# Tuning a nanobody against a DUF3892 domain protein

The site on this target, a DUF3892 domain-containing protein from Caldimonas, poses a mixed chemical problem. It combines positively charged arginines, a patch of tyrosine and leucine, and a helix bearing histidine and glutamine. A nanobody has to accommodate charged, greasy and polar surfaces at once with its three binding loops, CDR1 to CDR3. All structures and outcomes here are computed predictions, and none has been checked by experiment.

Target sequence: MKEYEITCVTLAEGGTGHEHITHIGNLRGKWQLDLDTAISRIHQQLELFYTVDRHTGEHQYLRIVREEGKRPHLRVRAGGRWKDTLLELPPCNEHCALL

Starting nanobody: EVQLLESGGGLVQAGDSLRLSCAASGRTSDISAMGWFRQAPGKEREFVAAINWRSGSTYYADSVKGRFTISRDNAKNTVYLQMNSLKPEDTAIYYCAADELFVEGLVGNPEEYDYWGQGTQVTVSS

Predicted starting complex, target first:
Amino acid sequence: MKEYEITCVTLAEGGTGHEHITHIGNLRGKWQLDLDTAISRIHQQLELFYTVDRHTGEHQYLRIVREEGKRPHLRVRAGGRWKDTLLELPPCNEHCALL
Amino acid sequence: EVQLLESGGGLVQAGDSLRLSCAASGRTSDISAMGWFRQAPGKEREFVAAINWRSGSTYYADSVKGRFTISRDNAKNTVYLQMNSLKPEDTAIYYCAADELFVEGLVGNPEEYDYWGQGTQVTVSS
Repeated sequence: MKEYEITCVTLAEGGTGHEHITHIGNLRGKWQLDLDTAISRIHQQLELFYTVDRHTGEHQYLRIVREEGKRPHLRVRAGGRWKDTLLELPPCNEHCALL
Repeated sequence: EVQLLESGGGLVQAGDSLRLSCAASGRTSDISAMGWFRQAPGKEREFVAAINWRSGSTYYADSVKGRFTISRDNAKNTVYLQMNSLKPEDTAIYYCAADELFVEGLVGNPEEYDYWGQGTQVTVSS
């Protein structure tokens, strides 16, 4: 199973929450992936996505969040806790090719 | 939401066998891994075994390798723990757990599992 580091996210215009993330990506790798495709790959056990904890170097994985009446979205969970890490990442830019 | 229900615990003698079952219900299509943990009085919950739900790959704590076998029945959304050659030190409450994400290096970490059963008591007398 391939694992990819996420270093950027794209939010829908005017959106501020995890449910508004439309793409995840990597600035150095110059790529981004739309949210529905990322969720599908996690669900099919094809790929994993992670952020790196700046203090420990630990890989902290993105998990699918499902709430009644809402579209699935992604959040980081580590040590049994849900994190706001994705919302703290810089936006992906025009150099991130859509995969 | 996933619900887990363990069954099959009981009182047995050292050397006996016992088979635990854990039935999953609810959003079971989201399950990527299932496992068994156990907790003896006064001790921390410890990893026993896990199975990747899609591939069937199995993982065991060193203390149970060769004696315990985890297996699954995907049609019934059920995982089993066959426990052979039971010892008094196997006495514990056994918990079933399910994880929506499979990360091989994290299967032994209870904090990575999303759903837990209520547990079933296994007591092994000498």

Residues are numbered sequentially along each chain, without an antibody numbering scheme. In the starting model, CDR1 and CDR2 meet the target around His43 to Gln45, with CDR1 also reaching Arg66. CDR3 covers the target's Leu48, Tyr61, Arg63 and Arg77. Each mutant is built from, and compared with, the working design, meaning the best one so far.

1. Q: What does Glu111Tyr do in CDR3? A: The mutant ranks far lower and is dropped. Glu111 rests against target Gly79, and its backbone hydrogen bonds to target Arg77. With tyrosine, the nanobody cannot be placed reliably, so there are no new contacts to read. A bulky, neutral ring may fit poorly beside this target loop.

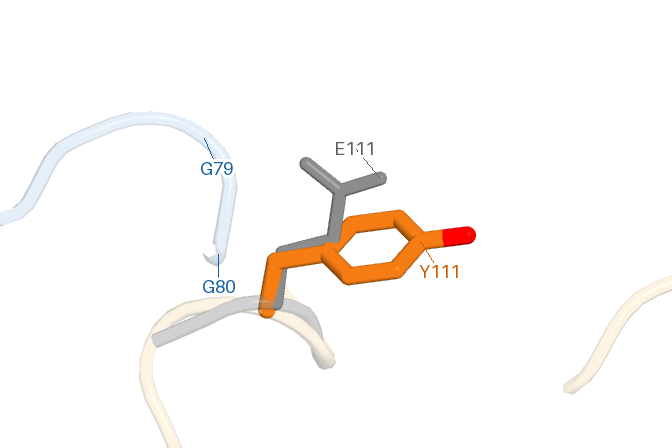
Glu111Tyr laid onto the earlier design's pose near target Gly79 and Gly80, with the old side chain gray, the new one orange and target residues blue. Only one of the repeated predictions is pictured each time, with dashes for its possible hydrogen bonds; the text goes by what most predictions agree on, which may be fewer bonds.

2. Q: How does Asp30Glu, a longer acid in CDR1, fare? A: The ranking is essentially unchanged, and Asp30 stays. Glutamate preserves the salt bridge to target Arg66 and adds packing against it. Binder Arg27 no longer sits near that like charge, but the backbone hydrogen bonds from binder Ser29 and Ser32 to target His43 and Gln45 disappear. The gains and losses may cancel.

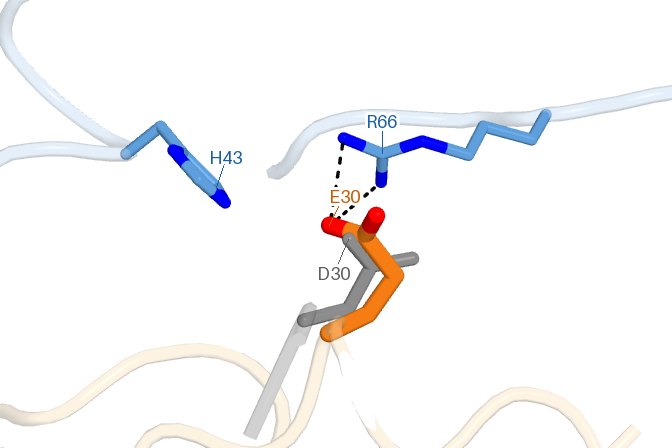
Asp30Glu with target His43 and Arg66.

3. Q: What if Asp30Met removes that charge altogether? A: It ranks about level with the working design and is not adopted. Methionine lies against target Arg66 in place of the salt bridge, and binder Ser29 loses its backbone hydrogen bond to target His43. Packing seems able to stand in for charge here.

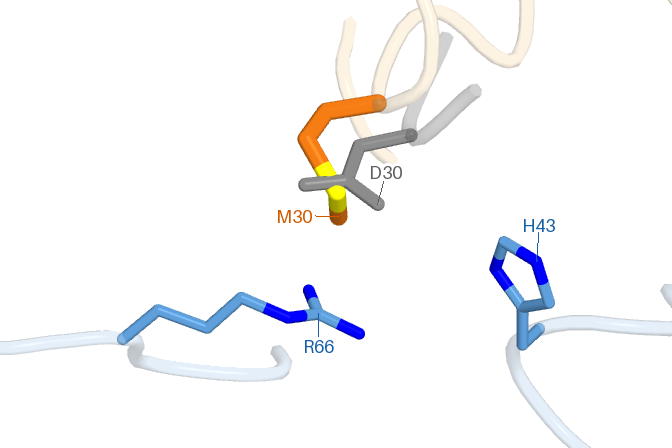
Asp30Met with target His43 and Arg66.

4. Q: What comes of exchanging rings in CDR3 with Phe102His? A: The calculation strongly disfavors it, so phenylalanine remains. Phe102 only grazes target Met1 and Leu48, and the mutant yields no dependable model of the complex. Such light contacts do not explain the result, though the hydrophobic ring might support the shape of its own loop.

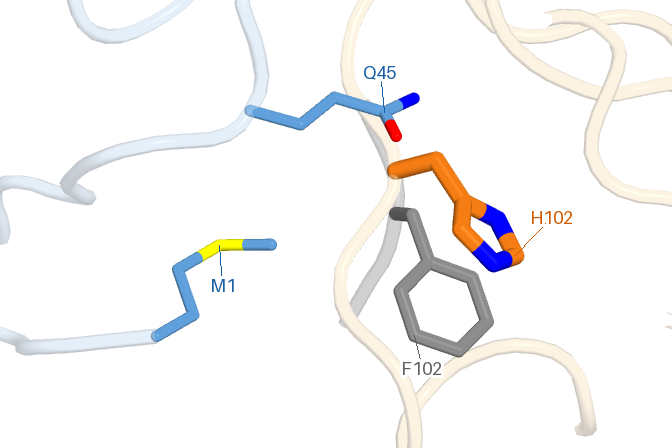
Phe102His with target Met1 and Gln45.

5. Q: Where does the nearby Glu100Leu rank? A: It ranks lower and is set aside. Glu100 makes only glancing contact with target Arg63, Ile64 and Arg66, and the leucine version has no trustworthy placement. An acid near those arginines could provide attraction without a direct salt bridge.

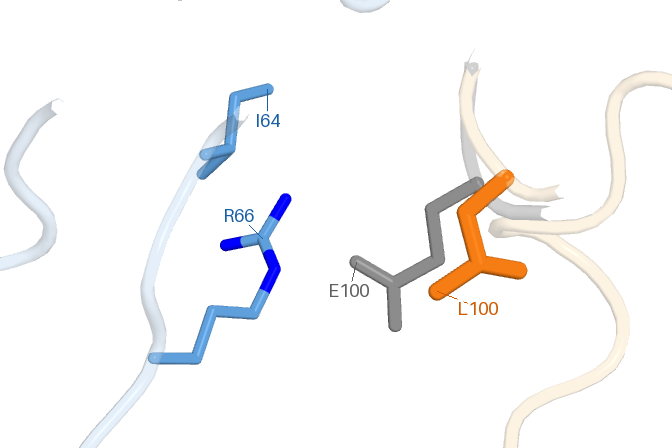
Glu100Leu with target Ile64 and Arg66.

6. Q: What happens when Leu106Phe adds an aromatic ring to CDR3? A: Computed binding goes down sharply, and leucine is retained. Leu106 sits against target Tyr61, whereas the mutant's position on the target is uncertain. Aromatic rings can stack, but this spot may lack room for a larger, more rigid side chain.

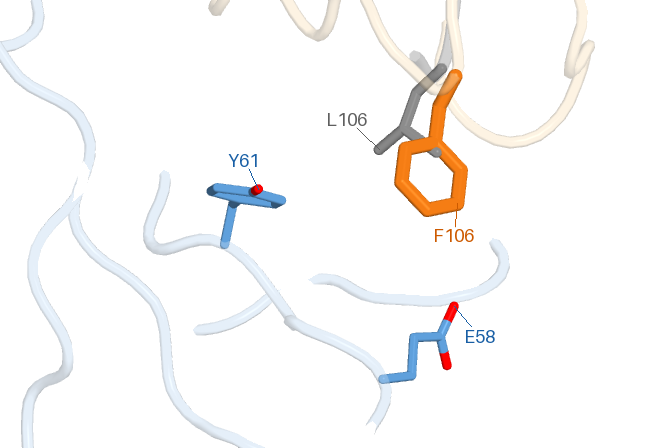
Leu106Phe laid onto the earlier design's pose, with target Glu58 and Tyr61.

7. Q: How does the design respond to Glu112Val in CDR3? A: It ranks far worse, so Glu112 stays. The glutamate holds target Arg63 through a salt bridge and a backbone hydrogen bond, and no reliable arrangement emerges with valine. Losing the charge pair is a likely cause, although valine's branching could also disturb the backbone.

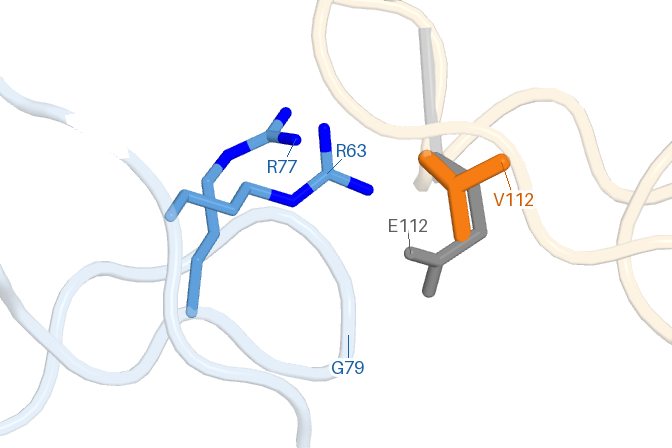
Glu112Val laid onto the earlier design's pose, with target Arg63, Arg77 and Gly79.

8. Q: What is the effect of Ser32Gln in CDR1? A: The mutant ranks far higher and becomes the working design. Serine used its backbone to hydrogen bond with target Gln45. Glutamine lies along Gln45 and hydrogen bonds to the backbone of target Ile42. New hydrogen bonds also join binder Asp30 to target His43, and binder Arg54 to the backbone of target Gln44. The longer amide probably spans a gap that serine cannot.

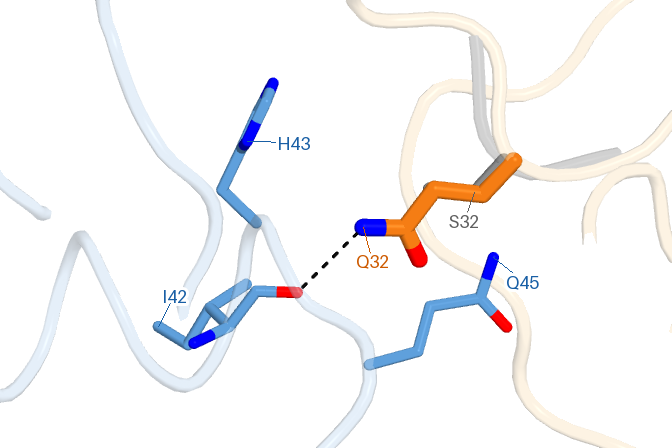
Ser32Gln with target Ile42, His43 and Gln45.

9. Q: What follows when Gly105Arg puts a long side chain into CDR3? A: Computed binding goes up, and the mutation is carried forward. Glycine had no consistent contact with the target, while arginine rests against target Tyr61 and hydrogen bonds to it. That apparently outweighs the loss of binder Arg54's bond to the backbone of target Gln44.

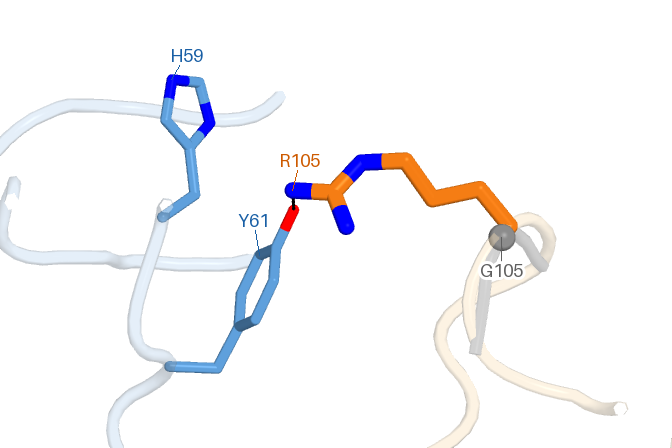
Gly105Arg with target His59 and Tyr61.

10. Q: How does Arg105Leu compare at the same position? A: It ranks far lower, and arginine is kept. The packing and hydrogen bond with target Tyr61 vanish, and leucine finds no lasting partner. Since neither glycine nor leucine engages the target, arginine's reach and polar tip are probably what count.

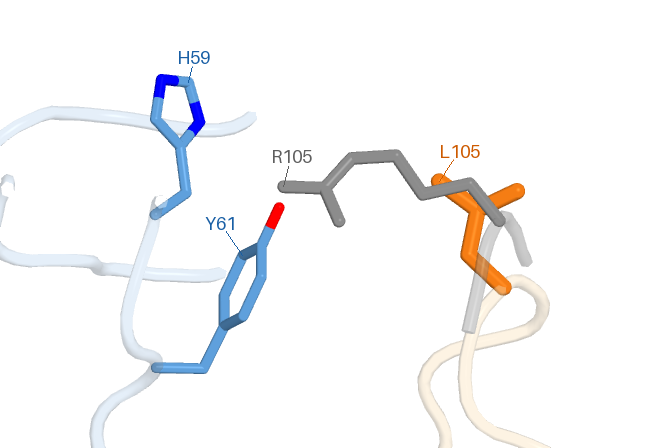
Arg105Leu with target His59 and Tyr61.

11. Q: What does Val103Gly change in CDR3? A: It is computed to be highly unfavorable and is discarded. Valine presses on target Tyr61, but glycine merely brushes target Leu48. Binder Leu101 also loses its packing with Tyr61, and binder Arg27 and Asp30 give up contacts. New hydrogen bonds from binder Gln32 and Arg105, to the target's His43 backbone and His59 respectively, do not compensate. Valine may help seat the whole hydrophobic cluster.

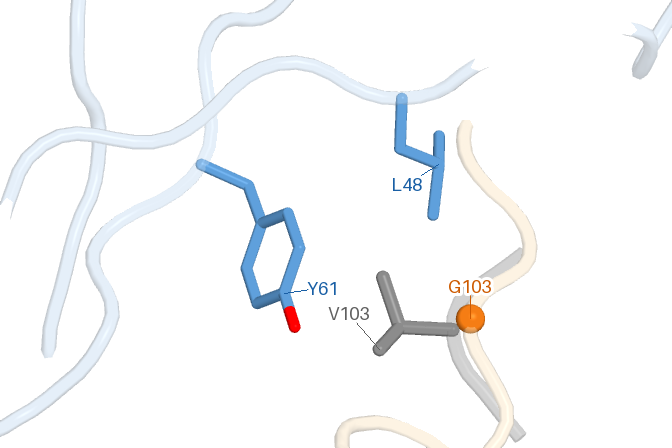
Val103Gly with target Leu48 and Tyr61.

12. Q: How does Arg54Leu in CDR2 turn out? A: It ranks better and joins the working design. Arginine lay against target Gln44 and Gln45, while leucine touches Gln45 alone. Binder Gln32 gains a backbone hydrogen bond to Gln45, and binder Arg105 stops packing against target Tyr61. A compact, neutral side chain may settle more easily here, and it removes positive charge facing an arginine-rich target.

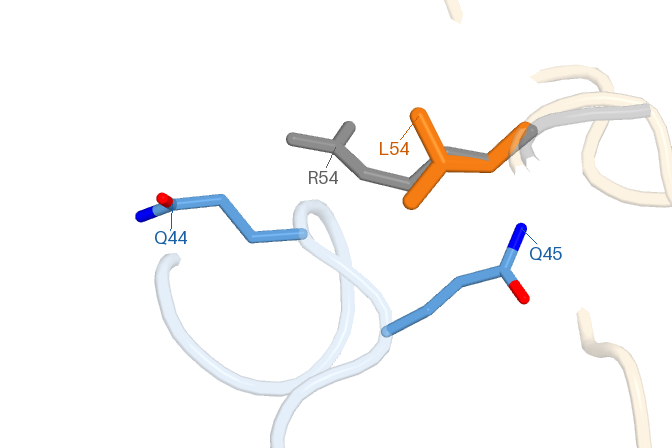
Arg54Leu with target Gln44 and Gln45.

13. Q: What about Asn52Ser, also in CDR2? A: This mutant ranks worse, leaving asparagine in place. Asn52 hydrogen bonds to target Gln45, which serine hardly reaches. Binder Gln32's backbone bond to the same glutamine goes too. Serine is polar but appears too short for the job.

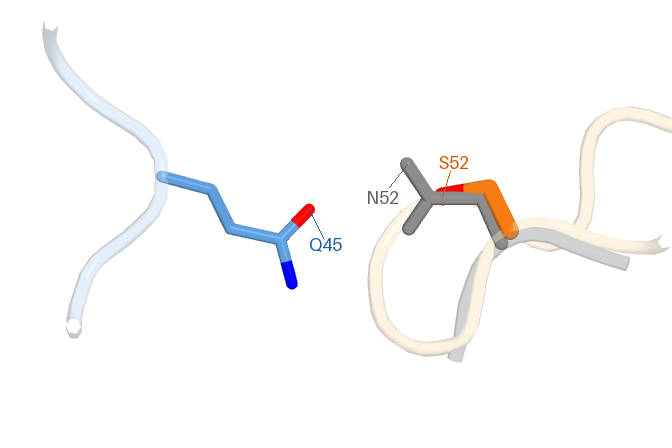
Asn52Ser with target Gln45.

14. Q: What results from the charge reversal Glu111Lys? A: The calculation disfavors it, and Glu111 stays. Lysine still rests on target Gly79, but binder positions 111 and 112 lose their backbone hydrogen bonds to target Arg77, as does binder Gln32 to target Gln45. Together with the tyrosine result, this suggests that an acid helps hold this stretch near Arg77.

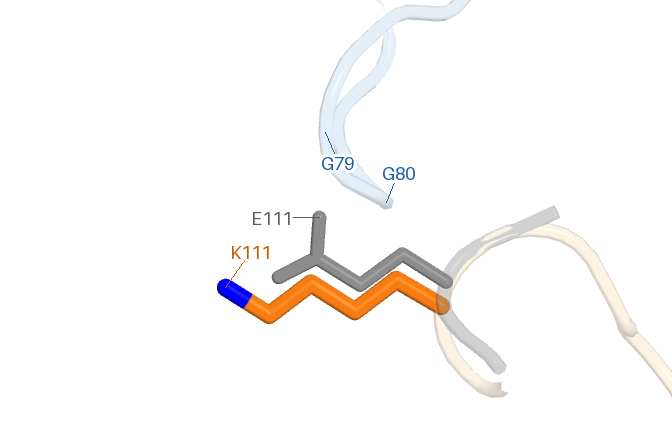
Glu111Lys with target Gly79 and Gly80.

15. Q: Where does Phe102Leu land? A: It ranks below the working design and is not kept. Phenylalanine skims target Met1, Gln45 and Leu48, and leucine skims only Gln45 and Leu48. Binder Ser29, Gln32 and Glu112 lose backbone hydrogen bonds, although binder Asp114 gains packing with target Arg77. These scattered changes, like the histidine result, fit a role for phenylalanine in positioning the loops.

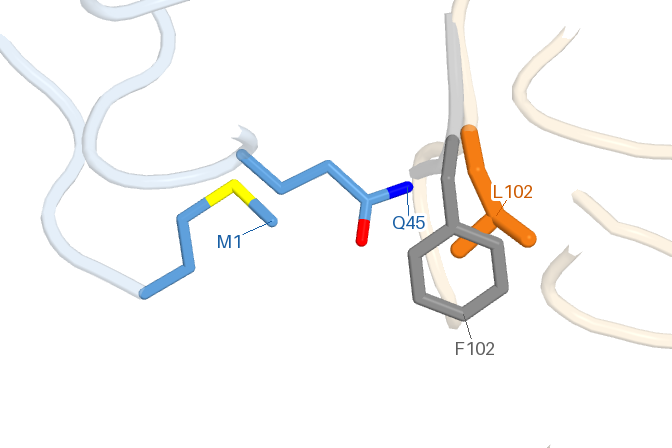
Phe102Leu with target Met1 and Gln45.

16. Q: What happens when Leu101Gln brings an amide into CDR3? A: Computed binding drops steeply, so leucine remains. Leu101 nestles among target Leu48, Tyr61 and Arg63. Glutamine trades Tyr61 for target Ile42 and hydrogen bonds to the backbone of target Leu62. At target His43, a bond from binder Asp30 gives way to one from binder Gln32 to the backbone. Burying an amide in greasy surroundings probably costs more than the new bonds repay.

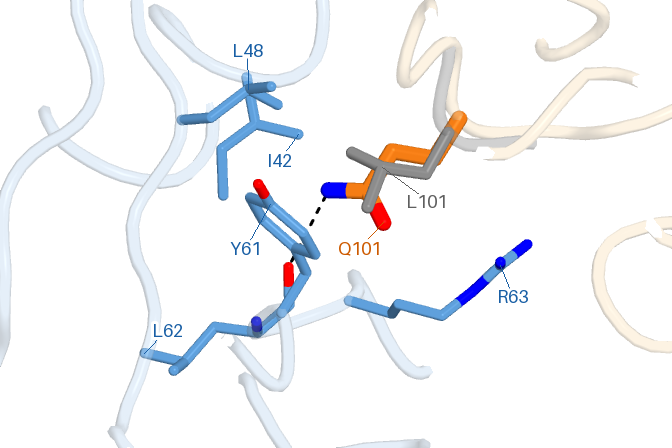
Leu101Gln with target Ile42, Leu48, Tyr61, Leu62 and Arg63.

17. Q: How does Arg27Glu, a charge reversal in CDR1, perform? A: The ranking hardly moves, and Arg27 is retained. The arginine touches target Arg66 despite their like charges. Glutamate makes no persistent contact, and binder Gln32 loses its backbone bond to target Gln45. Any relief from repulsion may be offset by the lost contacts.

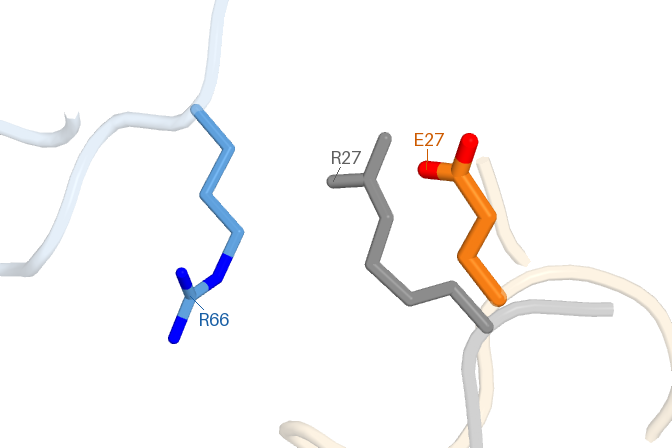
Arg27Glu with target Arg66.

18. Q: What does Asp114Tyr do in CDR3? A: It is computed to be unfavorable, and aspartate stays. Salt bridges to target Arg63 and Arg77 are replaced by packing against target Arg77 and Trp82. Binder Arg27 gains a hydrogen bond to the backbone of target Arg66, while binder Ser29, Asp30 and Gln32 lose hydrogen bonds. Charge pairing seems more valuable here than aromatic surface.

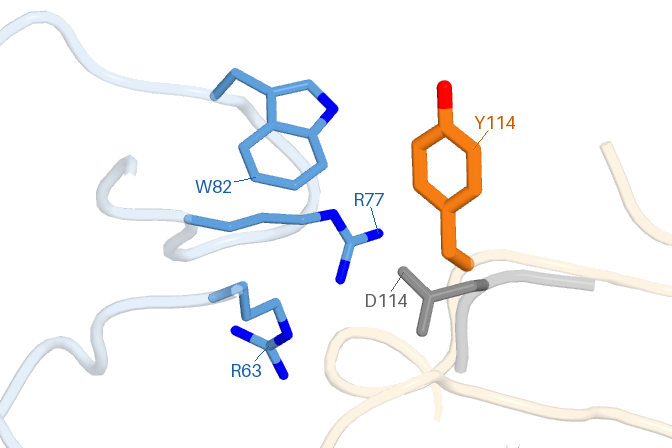
Asp114Tyr with target Arg63, Arg77 and Trp82.

The best design overall is Ser32Gln/Arg54Leu/Gly105Arg. It ranks far higher than the starting nanobody, and its interface is predicted with confidence.

Final sequence: EVQLLESGGGLVQAGDSLRLSCAASGRTSDIQAMGWFRQAPGKEREFVAAINWLSGSTYYADSVKGRFTISRDNAKNTVYLQMNSLKPEDTAIYYCAADELFVERLVGNPEEYDYWGQGTQVTVSS

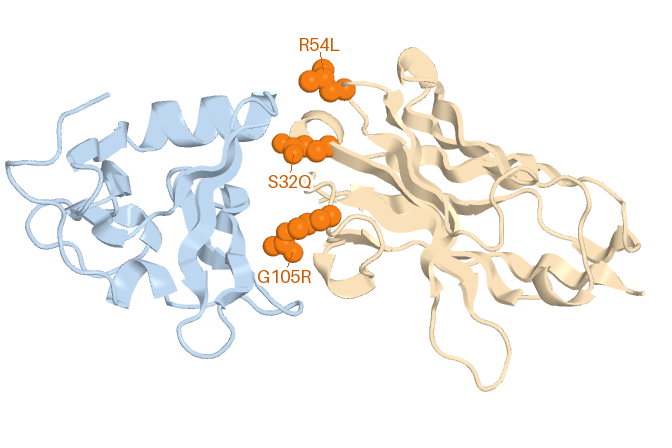
The whole final complex, with the target pale blue, the binder pale orange and the side chains that differ from the start as orange spheres.

The predictions favor a binder that answers each part of this site with its own chemistry. Facing target Arg63 and Arg77, they favor acids. Binder Glu112 and Asp114 form salt bridges there, as does the untested Asp99. Binder Glu100 and Glu111 are also preferred to the replacements tried, even without salt bridges of their own.

Over target Leu48 and Tyr61, the preference is for aliphatic side chains, namely binder Leu101, Val103 and Leu106. A long, polar Arg105 adds a hydrogen bond to that tyrosine, and Phe102 may support the loop. Around target Ile42 to Gln45, the predictions favor amides with enough reach, binder Gln32 and Asn52, alongside leucine at position 54. Binder positions 27 and 30, near target Arg66, tolerate the changes tried.

For predicted binding, the things to avoid are removing CDR3's acids, making its hydrophobic cluster polar, hollow or bulkier, and shortening side chains that reach a hydrogen bond partner. A residue with little direct contact should not be assumed free to change.